Antibody substitutions against an N-acetyltransferase domain-containing protein

An arginine stands out on one strand of the target, an N-acetyltransferase domain-containing protein. The starting antibody's CDR-H3 loop meets it with a salt bridge and backbone hydrogen bonds. Structures and outcomes here are all computed, with a prediction model's interface score standing in for an assay.

Target sequence: MSTIKDNELLRQFETTTDNGLLTIEYAVQERKIFLTKLCAVENEAQENVDDFIKNVLEIAQEKKYKVVPTNTKIVSFFRKNKSYKDLLPPGIKI

Starting antibody Fv: VH: EVQLVESGGGVVQPGGSLRLSCVASGFTFSDPNMNWVRQAPGKGLEWVAFVSRSGSQKYYAESVRGRFTISRDDSKNTVFLQMDSLRPEDTAIYYCAKLADFTGLTPGANVLEHWGQGTLVTVSS VL: QSALTQPASVSGSPGQSITISCTGTSSDVGGLKKVSWYRQHPGEAPKAIIFDVSKRPSGISNRFSGSKFGNTASLTISGLQAEDEADYYCAAHTRDYTLLFGGGTKVTVL

The predicted pose of the binder on its target:
Amino acid sequence: MSTIKDNELLRQFETTTDNGLLTIEYAVQERKIFLTKLCAVENEAQENVDDFIKNVLEIAQEKKYKVVPTNTKIVSFFRKNKSYKDLLPPGIKI
Amino acid sequence: EVQLVESGGGVVQPGGSLRLSCVASGFTFSDPNMNWVRQAPGKGLEWVAFVSRSGSQKYYAESVRGRFTISRDDSKNTVFLQMDSLRPEDTAIYYCAKLADFTGLTPGANVLEHWGQGTLVTVSS
Amino acid sequence: QSALTQPASVSGSPGQSITISCTGTSSDVGGLKKVSWYRQHPGEAPKAIIFDVSKRPSGISNRFSGSKFGNTASLTISGLQAEDEADYYCAAHTRDYTLLFGGGTKVTVL
């Protein structure tokens, strides 16, 4: 998995694996980052997707954003990895 | 009441310089990416330049690369376009435009949602 | 080389429907996945009327609808009214980090 690029023009985080391109689209409002669409090639490994989500959440934390996940795979990641739930805005329950 | 107000247009000779300003109000200025779009008299729209919300990513149309510089000053709620080495084909109305992350409550939009009134730049001898 | 091709003009009578096409001419436009449409009345700044192919910003009449098929996006104006007389532009982002506008279509209401 390559270094994660923040493509601010397309508003997406990007990385490349041996299988292809992974992206998470986002929108920003009031120090919240909404993670909206995750795109991966069909044969992409779940561990690569999980690693990508983890690294994107760490970038958001470093930038001091609260994270609003609207994509079901990212919501599932939060459910499986409760240590990241502090990134959610107050009042968001998953 | 989102407002974008451009200023700094005028008449300049070929090879001259101008700096355009776009003062914004009615939204959190640090949230959106910002753009300049121009329109020559009687012609269509042409995108000119982009600056990201962080100010760290800047992109230019090939027609202006190396001559124009976009910047933003979030403390003044202002976007700038420094135009150097101006040519007659740069004659246009220059619009400042806010790239929406949201339209209403819908995230993920990628649309120039709000535009200023434009400022006229005329490059002529 | 990237281009978005629109007809130069389209006309219709009040109450009818018209459709404006926007065709990408290279793979750089990516099948118009996030095309947007702008209306410009004479002497005014452009106003967004469609984004993400088919979605309307708040305050835009449902008489405006958008679609795409392959490399062609379409804007349809139903129930044509005099105030719809304007220039209309499609736009899309390219893979080379640029925003590309179509050449514009003048709509005339007869």
């Amino acid at each position: 998995m390559s270094t994660i690029k923040d493509n601010e023009l397309l508003r997406q985080f990007e990385t490349t694996t041996d299988n292809g391109l992974l992206t998470i689209e986002y929108a920003v409002q009031e120090r919240k980052i909404f993670l909206t669409k995750l795109c991966a090639v069909e044969n992409e490994a779940q561990e690569n997707v999980d690693d990508f989500i983890k690294n994107v959440l760490e970038i958001a934390q470093e930038k001091k954003y609260k994270v609003v996940p609207t994509n079901t795979k990212i919501v599932s990641f939060f459910r499986k990895n409760k240590s990241y739930k502090d990134l959610l805005p107050p009042g968001i329950k998953i | 009441e989102v407002q974008l107000v451009e200023s700094g247009g005028g008449v300049v000779q070929p090879g001259g310089s101008l700096r355009l300003s776009c003062v914004a109000s009615g939204f959190t200025f640090s949230d959106p990416n910002m753009n300049w779009v121009r329109q020559a008299p009687g012609k269509g729209l042409e995108w000119v330049a982009f600056v990201s919300r962080s100010g760290s990513q800047k992109y230019y149309a090939e027609s202006v690369r190396g001559r124009f510089t976009i910047s933003r000053d979030d403390s003044k709620n202002t976007v700038f376009l420094q135009m150097d080495s101006l040519r007659p084909e740069d004659t246009a109305i220059y619009y400042c435009a806010k790239l929406a992350d949201f339209t209403g409550l819908t995230p993920g939009a990628n649309v120039l949602e709000h535009w200023g009134q434009g400022t006229l730049v005329t490059v002529s001898s | 080389q990237s281009a978005l091709t629109q007809p130069a003009s389209v006309s219709g009578s009040p109450g009818q429907s018209i459709t404006i096409s926007c065709t990408g001419t290279s793979s750089d436009v990516g099948g118009l996945k996030k095309v947007s449409w702008y209306r410009q009345h004479p002497g005014e700044a452009p106003k967004a009327i469609i984004f993400d192919v088919s979605k309307r910003p708040s305050g835009i009449s449902n008489r405006f609808s958008g679609s795409k098929f392959g490399n062609t996006a379409s804007l349809t104006i139903s129930g044509l009214q005099a105030e719809d007389e304007a220039d209309y532009y499609c736009a899309a982002h390219t893979r080379d980090y640029t925003l590309l506008f179509g050449g514009g279509t003048k709509v005339t209401v007869l």

Numbering is sequential along each chain. The arginine is target Arg11. Before it lies a loop bearing Glu8, Leu9 and Leu10, and the site extends across strands carrying Glu25, Ala27, Val28, Gln29 and Phe34. Each mutant is made from, and compared with, the best design so far, called the working design.

Problem: What does heavy-chain Ser54Tyr do in CDR-H2?

Solution: The modelled interaction gets stronger, and the substitution is kept. Serine's hydrogen bond to target Glu8 disappears, and tyrosine only brushes target Arg31 and Tyr65. Heavy-chain Phe50 now rests against Glu8, so the benefit may come from how the surrounding residues settle.

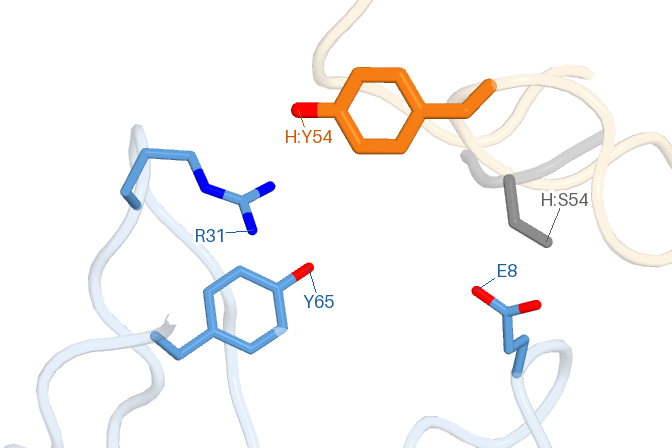
Heavy-chain Ser54Tyr is shown with the old side chain gray, the new one orange, and target Glu8, Arg31 and Tyr65 blue. Each close-up shows one of several predicted models, with close polar atoms joined by dashes; the discussion ignores those that don't recur across predictions.

Problem: How does heavy-chain Ser52Gly, in the same loop, fare?

Solution: It outperforms the working design in silico and replaces it. Serine packs against and hydrogen-bonds to target Glu8, which glycine hardly reaches, and heavy-chain Ser56 also loses its bond there. In exchange, heavy-chain Tyr54 settles onto Glu8, and heavy-chain Asp31 engages target Gln29 and the Glu30 backbone. Removing the side chain may let the loops seat more closely.

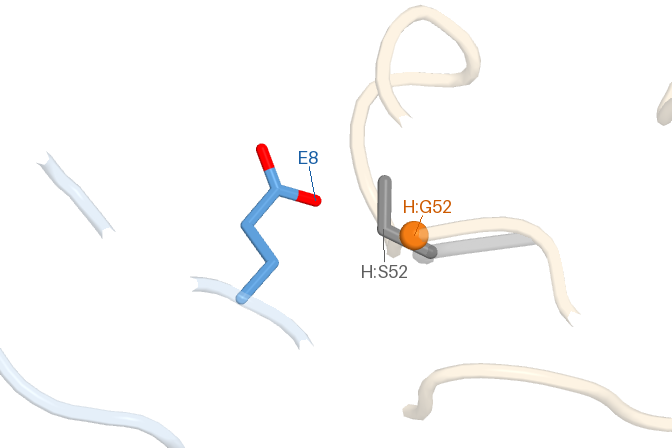
Heavy-chain Ser52Gly is shown beside target Glu8.

Problem: What follows from heavy-chain Phe102Leu in CDR-H3?

Solution: The mutant is far inferior by the score and is set aside. Phenylalanine lies across target Ala27, Gln29 and Phe34, a patch that plausibly suits a broad, flat ring. With leucine the complex cannot be placed reliably, so its contacts are unknown.

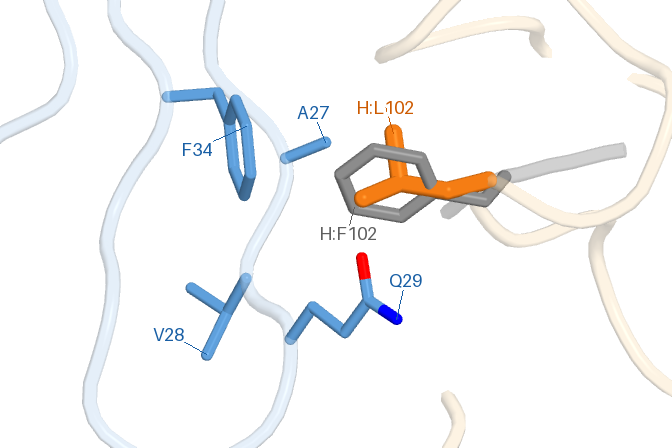
Heavy-chain Phe102Leu appears with target Ala27, Val28, Gln29 and Phe34.

Problem: What is the effect of heavy-chain Asn110Arg in CDR-H3?

Solution: The modelled interaction is about unchanged, so asparagine stays. It only grazes target Arg11, whereas arginine lies against target Leu10 and hydrogen-bonds to its backbone and to Gln12. Losses elsewhere may offset this: heavy-chain Asp31 gives up its packing and hydrogen bond, and heavy-chain Asp101 stops packing against Arg11.

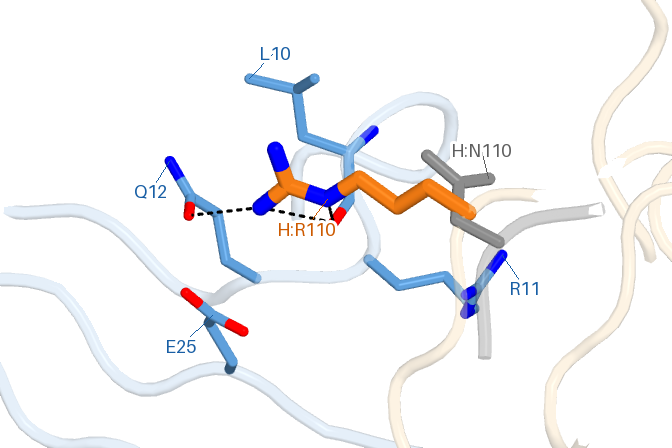
Heavy-chain Asn110Arg is drawn with target Leu10, Arg11, Gln12 and Glu25.

Problem: How does heavy-chain Phe50Asp in CDR-H2 compare?

Solution: It underperforms in silico and is dropped. Phenylalanine covers target Glu8 and Leu9, while aspartate keeps only Leu9 and probably sits poorly near the acidic Glu8. Heavy-chain Ser56 and Tyr59 gain contacts with Glu8, but heavy-chain Tyr54 loses its hold on target Glu8, Lys63 and Tyr65.

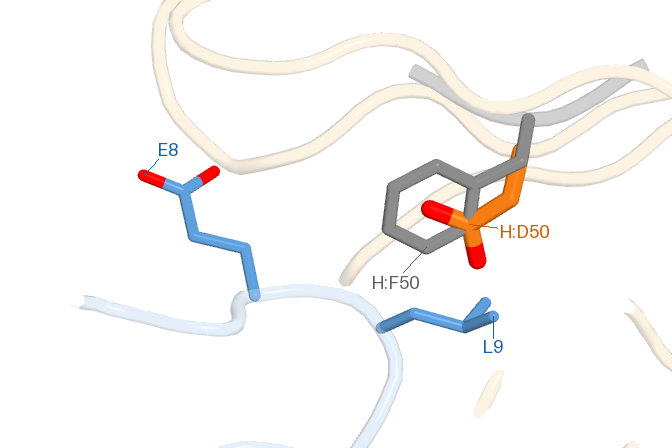
Heavy-chain Phe50Asp is shown with target Glu8 and Leu9.

Problem: What happens with heavy-chain Phe102Tyr?

Solution: The modelled interaction gets much weaker, and phenylalanine remains. No trustworthy arrangement of the complex emerges. Since tyrosine adds only a hydroxyl, the patch formed by target Ala27, Gln29 and Phe34 may lack room or a polar partner for it.

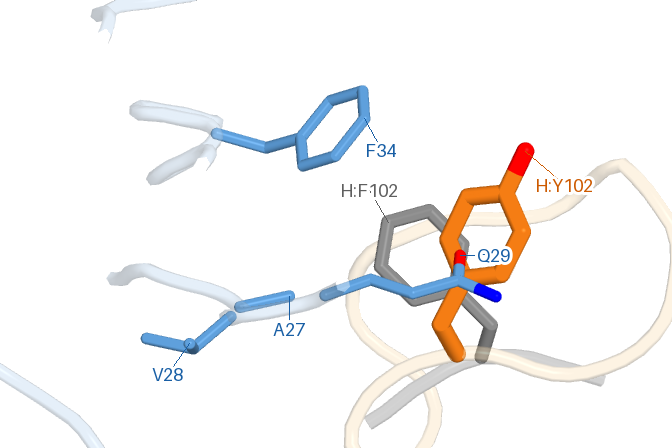
Heavy-chain Phe102Tyr appears with target Ala27, Val28, Gln29 and Phe34.

Problem: What does heavy-chain Ala109Lys do in CDR-H3?

Solution: By the score it is far inferior, and alanine stays. Both residues hydrogen-bond to target Arg11 through their backbone. Heavy-chain Asp31 and Asp101 lose contacts, but the same losses accompany the neutral Asn110Arg, so they explain little. A long, positive side chain may simply be unwelcome beside Arg11.

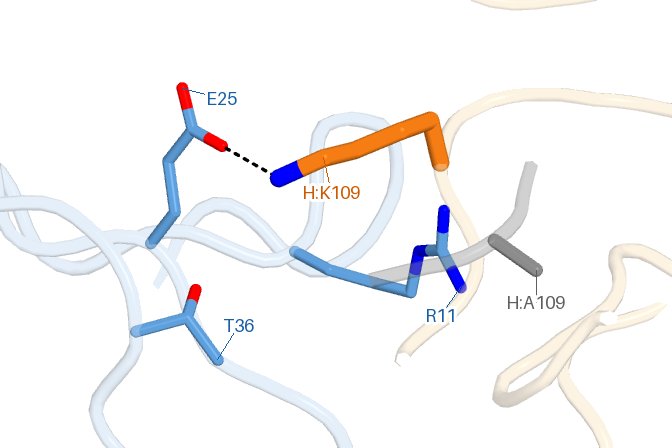
Heavy-chain Ala109Lys is drawn with target Arg11, Glu25 and Thr36.

Problem: How does the charge reversal heavy-chain Asp31Lys fare in CDR-H1?

Solution: It weakens the modelled interaction and is not kept. Although aspartate sits near the like-charged target Glu30, it hydrogen-bonds to that residue's backbone and rests on Gln29. Lysine finds no lasting partner. Heavy-chain Phe29 picks up contact with Glu30, while heavy-chain Asn33 loses its bond to the target Glu8 backbone.

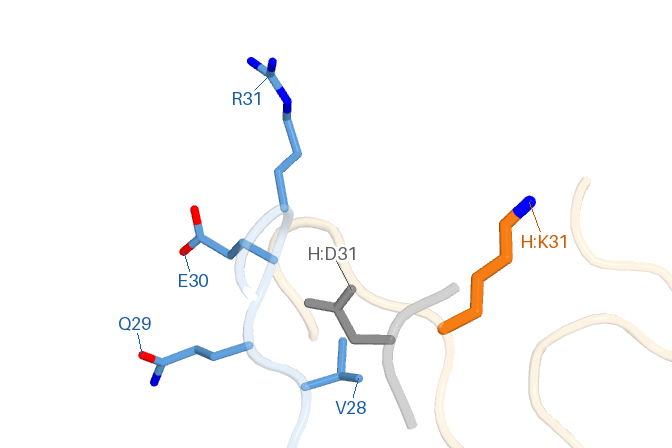
Heavy-chain Asp31Lys is shown with target Val28, Gln29, Glu30 and Arg31.

Problem: What comes of heavy-chain Tyr59Met in CDR-H2?

Solution: The mutant underperforms in silico, so tyrosine stays. Methionine packs against target Leu9, which tyrosine merely skims. The contacts do not explain this result.

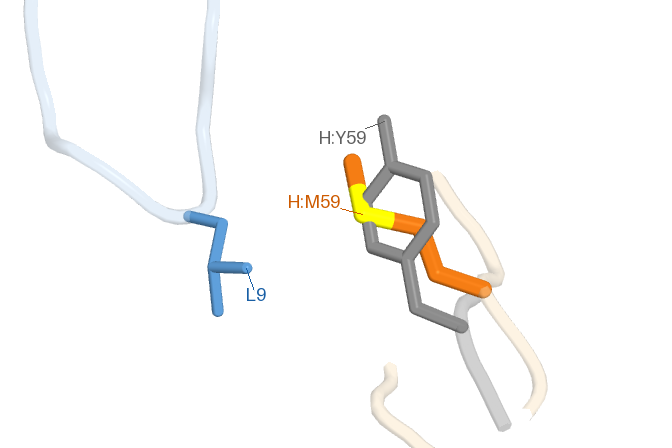
Heavy-chain Tyr59Met appears beside target Leu9.

Problem: What is the effect of heavy-chain Asp31Leu?

Solution: It is inferior by the score and is set aside. Leucine keeps neither aspartate's packing against target Gln29 nor its bond to the Glu30 backbone, although heavy-chain Phe29 and Phe102 gain contact with target Glu30 and Val28, respectively. That both lysine and leucine disengage suggests that aspartate's short, polar shape matters more than the nearby like charge.

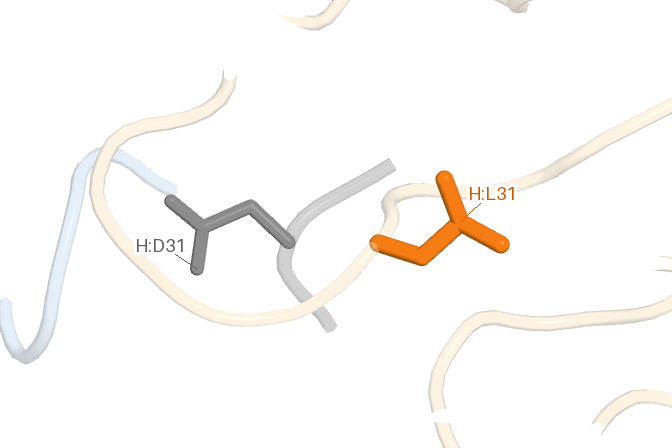
Heavy-chain Asp31Leu is shown with the old binder laid onto the new pose and no target residue close enough to draw.

Problem: How does heavy-chain Phe102Pro compare?

Solution: It underperforms by a wide margin in silico and is discarded. Proline still meets target Ala27, Gln29 and Phe34, and heavy-chain Leu99 gains contact with target Arg11. However, heavy-chain Asp101 loses its salt bridge to Arg11 and its packing there and on Ala27. Proline's constrained backbone probably distorts the loop.

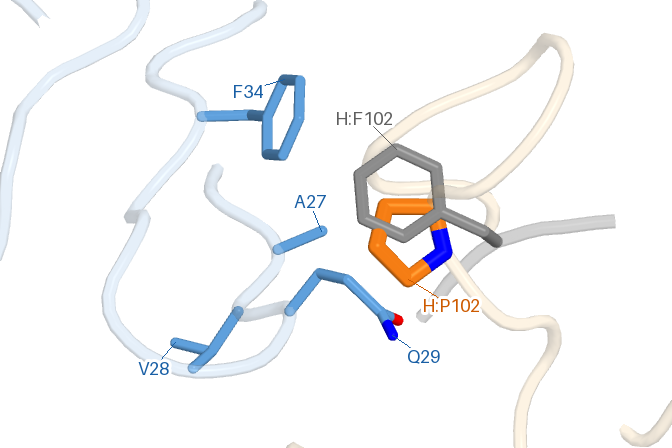
Heavy-chain Phe102Pro is drawn with target Ala27, Val28, Gln29 and Phe34.

Problem: What happens with heavy-chain Leu99Gln in CDR-H3?

Solution: The mutant is superior by the score and becomes the working design. Leucine makes no consistent contact, whereas glutamine hydrogen-bonds to the backbone of target Leu9. Giving that backbone an amide partner seems to outweigh the loss of heavy-chain Asp101's packing against target Arg11.

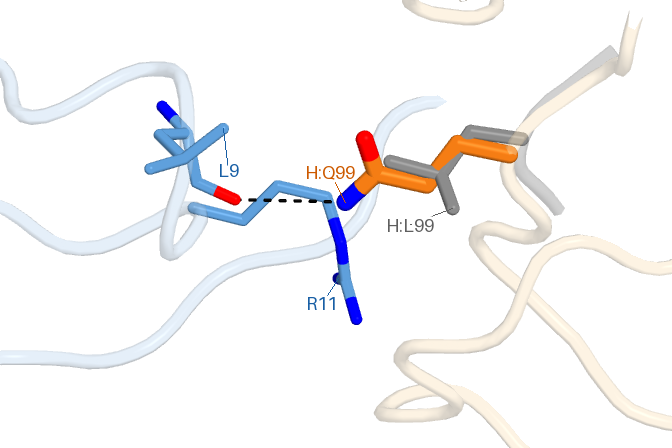
Heavy-chain Leu99Gln is shown with target Leu9 and Arg11.

Problem: What does light-chain Lys34Tyr do in CDR-L1?

Solution: It performs about equally in silico, and lysine stays. A salt bridge to target Glu25 becomes a hydrogen bond, the ring rests on target Leu10, and heavy-chain Asn110 gains a bond to target Arg11. These additions appear to balance the lost charge pairing.

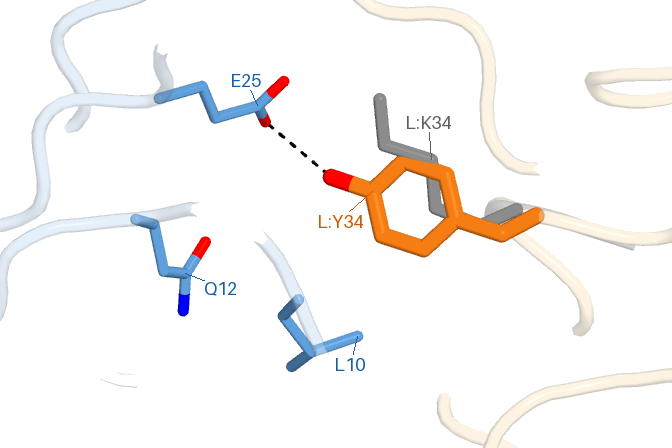
Light-chain Lys34Tyr appears with target Leu10, Gln12 and Glu25.

Problem: How does heavy-chain Phe102Leu fare now that heavy-chain Gln99 is present?

Solution: Again the modelled interaction gets much weaker, and phenylalanine is retained. Leucine reaches target Gln29 and Phe34 but misses Ala27, and a backbone hydrogen bond gained from heavy-chain Ala100 to target Arg11 does not compensate. The branched side chain seems unable to cover the patch as the ring does.

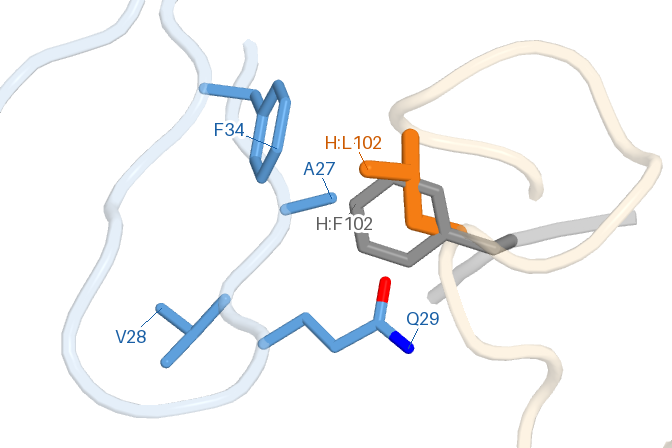
Heavy-chain Phe102Leu is shown with target Ala27, Val28, Gln29 and Phe34.

Problem: What follows from heavy-chain Asp101Ser in CDR-H3?

Solution: The result is far inferior by the score, so aspartate stays. It forms a salt bridge with target Arg11, lies against Ala27 and hydrogen-bonds to the Val28 backbone, while serine only grazes these residues. Heavy-chain Gln99 and Ala100 gain contacts with Arg11, but these apparently cannot replace the carboxylate's charge and reach.

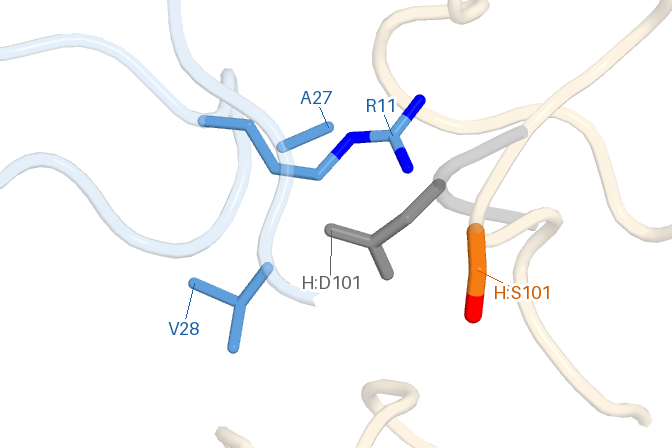
Heavy-chain Asp101Ser is drawn with target Arg11, Ala27 and Val28.

Problem: What is the effect of heavy-chain Ser56Arg in CDR-H2?

Solution: It underperforms severely in silico and is dropped. Serine lightly touches target Glu8, but arginine ends up near the positive target Lys63 instead of pairing with that glutamate. Heavy-chain Tyr54 also loses its packing against both residues. Repulsion and displacement of the tyrosine are plausible causes.

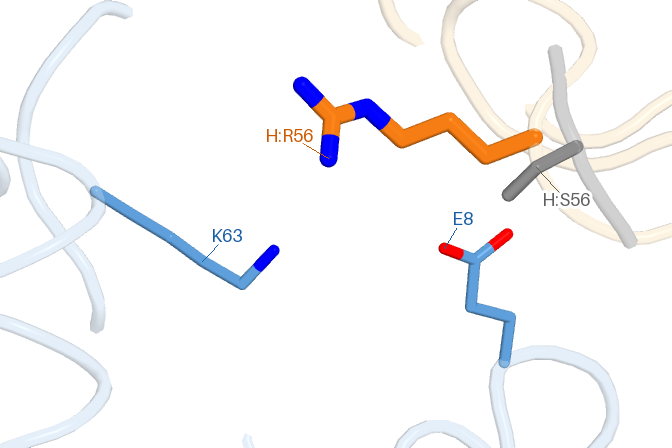
Heavy-chain Ser56Arg appears with target Glu8 and Lys63.

Problem: How does light-chain His93Phe in CDR-L3 compare?

Solution: The modelled interaction gets stronger, and the substitution is kept. Histidine contacts target Leu9 and Leu10. Phenylalanine meets only Leu9, while light-chain Arg95 takes over Leu10 and forms a salt bridge with target Glu14. The gain may reflect both this new pairing and a more hydrophobic ring against leucine.

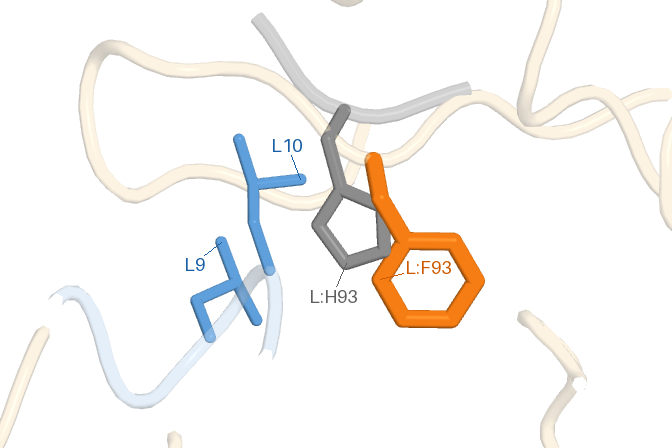
Light-chain His93Phe is shown with target Leu9 and Leu10.

The best design overall carries heavy-chain Ser52Gly, Ser54Tyr and Leu99Gln with light-chain His93Phe. It far outperforms the starting antibody in silico, and its interface is predicted with confidence.

Final sequence: VH: EVQLVESGGGVVQPGGSLRLSCVASGFTFSDPNMNWVRQAPGKGLEWVAFVGRYGSQKYYAESVRGRFTISRDDSKNTVFLQMDSLRPEDTAIYYCAKQADFTGLTPGANVLEHWGQGTLVTVSS VL: QSALTQPASVSGSPGQSITISCTGTSSDVGGLKKVSWYRQHPGEAPKAIIFDVSKRPSGISNRFSGSKFGNTASLTISGLQAEDEADYYCAAFTRDYTLLFGGGTKVTVL

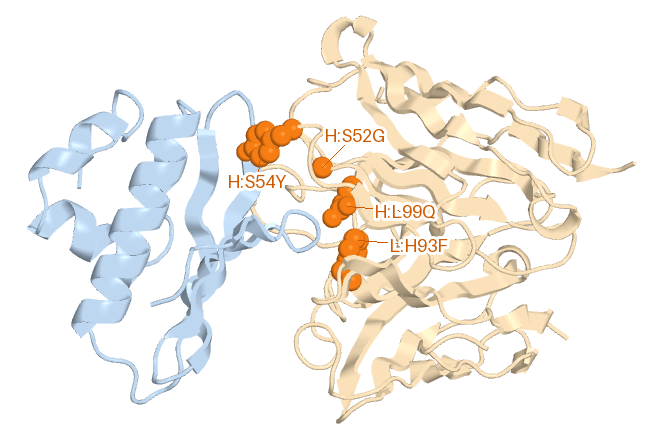
The whole final complex is shown with the target pale blue, the binder pale orange, and the side chains that differ from the start as orange spheres.

Along the target's strands, the predictions most clearly favor keeping heavy-chain Asp101 and Phe102. The plain aromatic ring covers target Ala27, Gln29 and Phe34, and leucine, tyrosine and proline all fall far short of it. The aspartate holds target Ala27 and the Val28 backbone, although its earlier salt bridge is absent from the final model, where heavy-chain Asn110 and the backbone of the small Ala109 hydrogen-bond to target Arg11. Heavy-chain Asp31 is preferred beside target Gln29 and Glu30 despite its charge.

Around the target loop from Glu8 to Leu10, the predictions favor aromatic rings at heavy-chain positions 50, 54 and 59 and light-chain position 93, glycine at heavy-chain 52, and a glutamine at heavy-chain 99 that reaches the target backbone. Light-chain position 34 can meet target Glu25 with either lysine or tyrosine.

The predictions argue against long, positive side chains at heavy-chain positions 31, 56 and 109, leucine at heavy-chain 31, and an acid at heavy-chain 50. They favor substitutions that fit with their neighbors, since an added contact or an apparent charge match alone does not reliably strengthen the modelled interaction.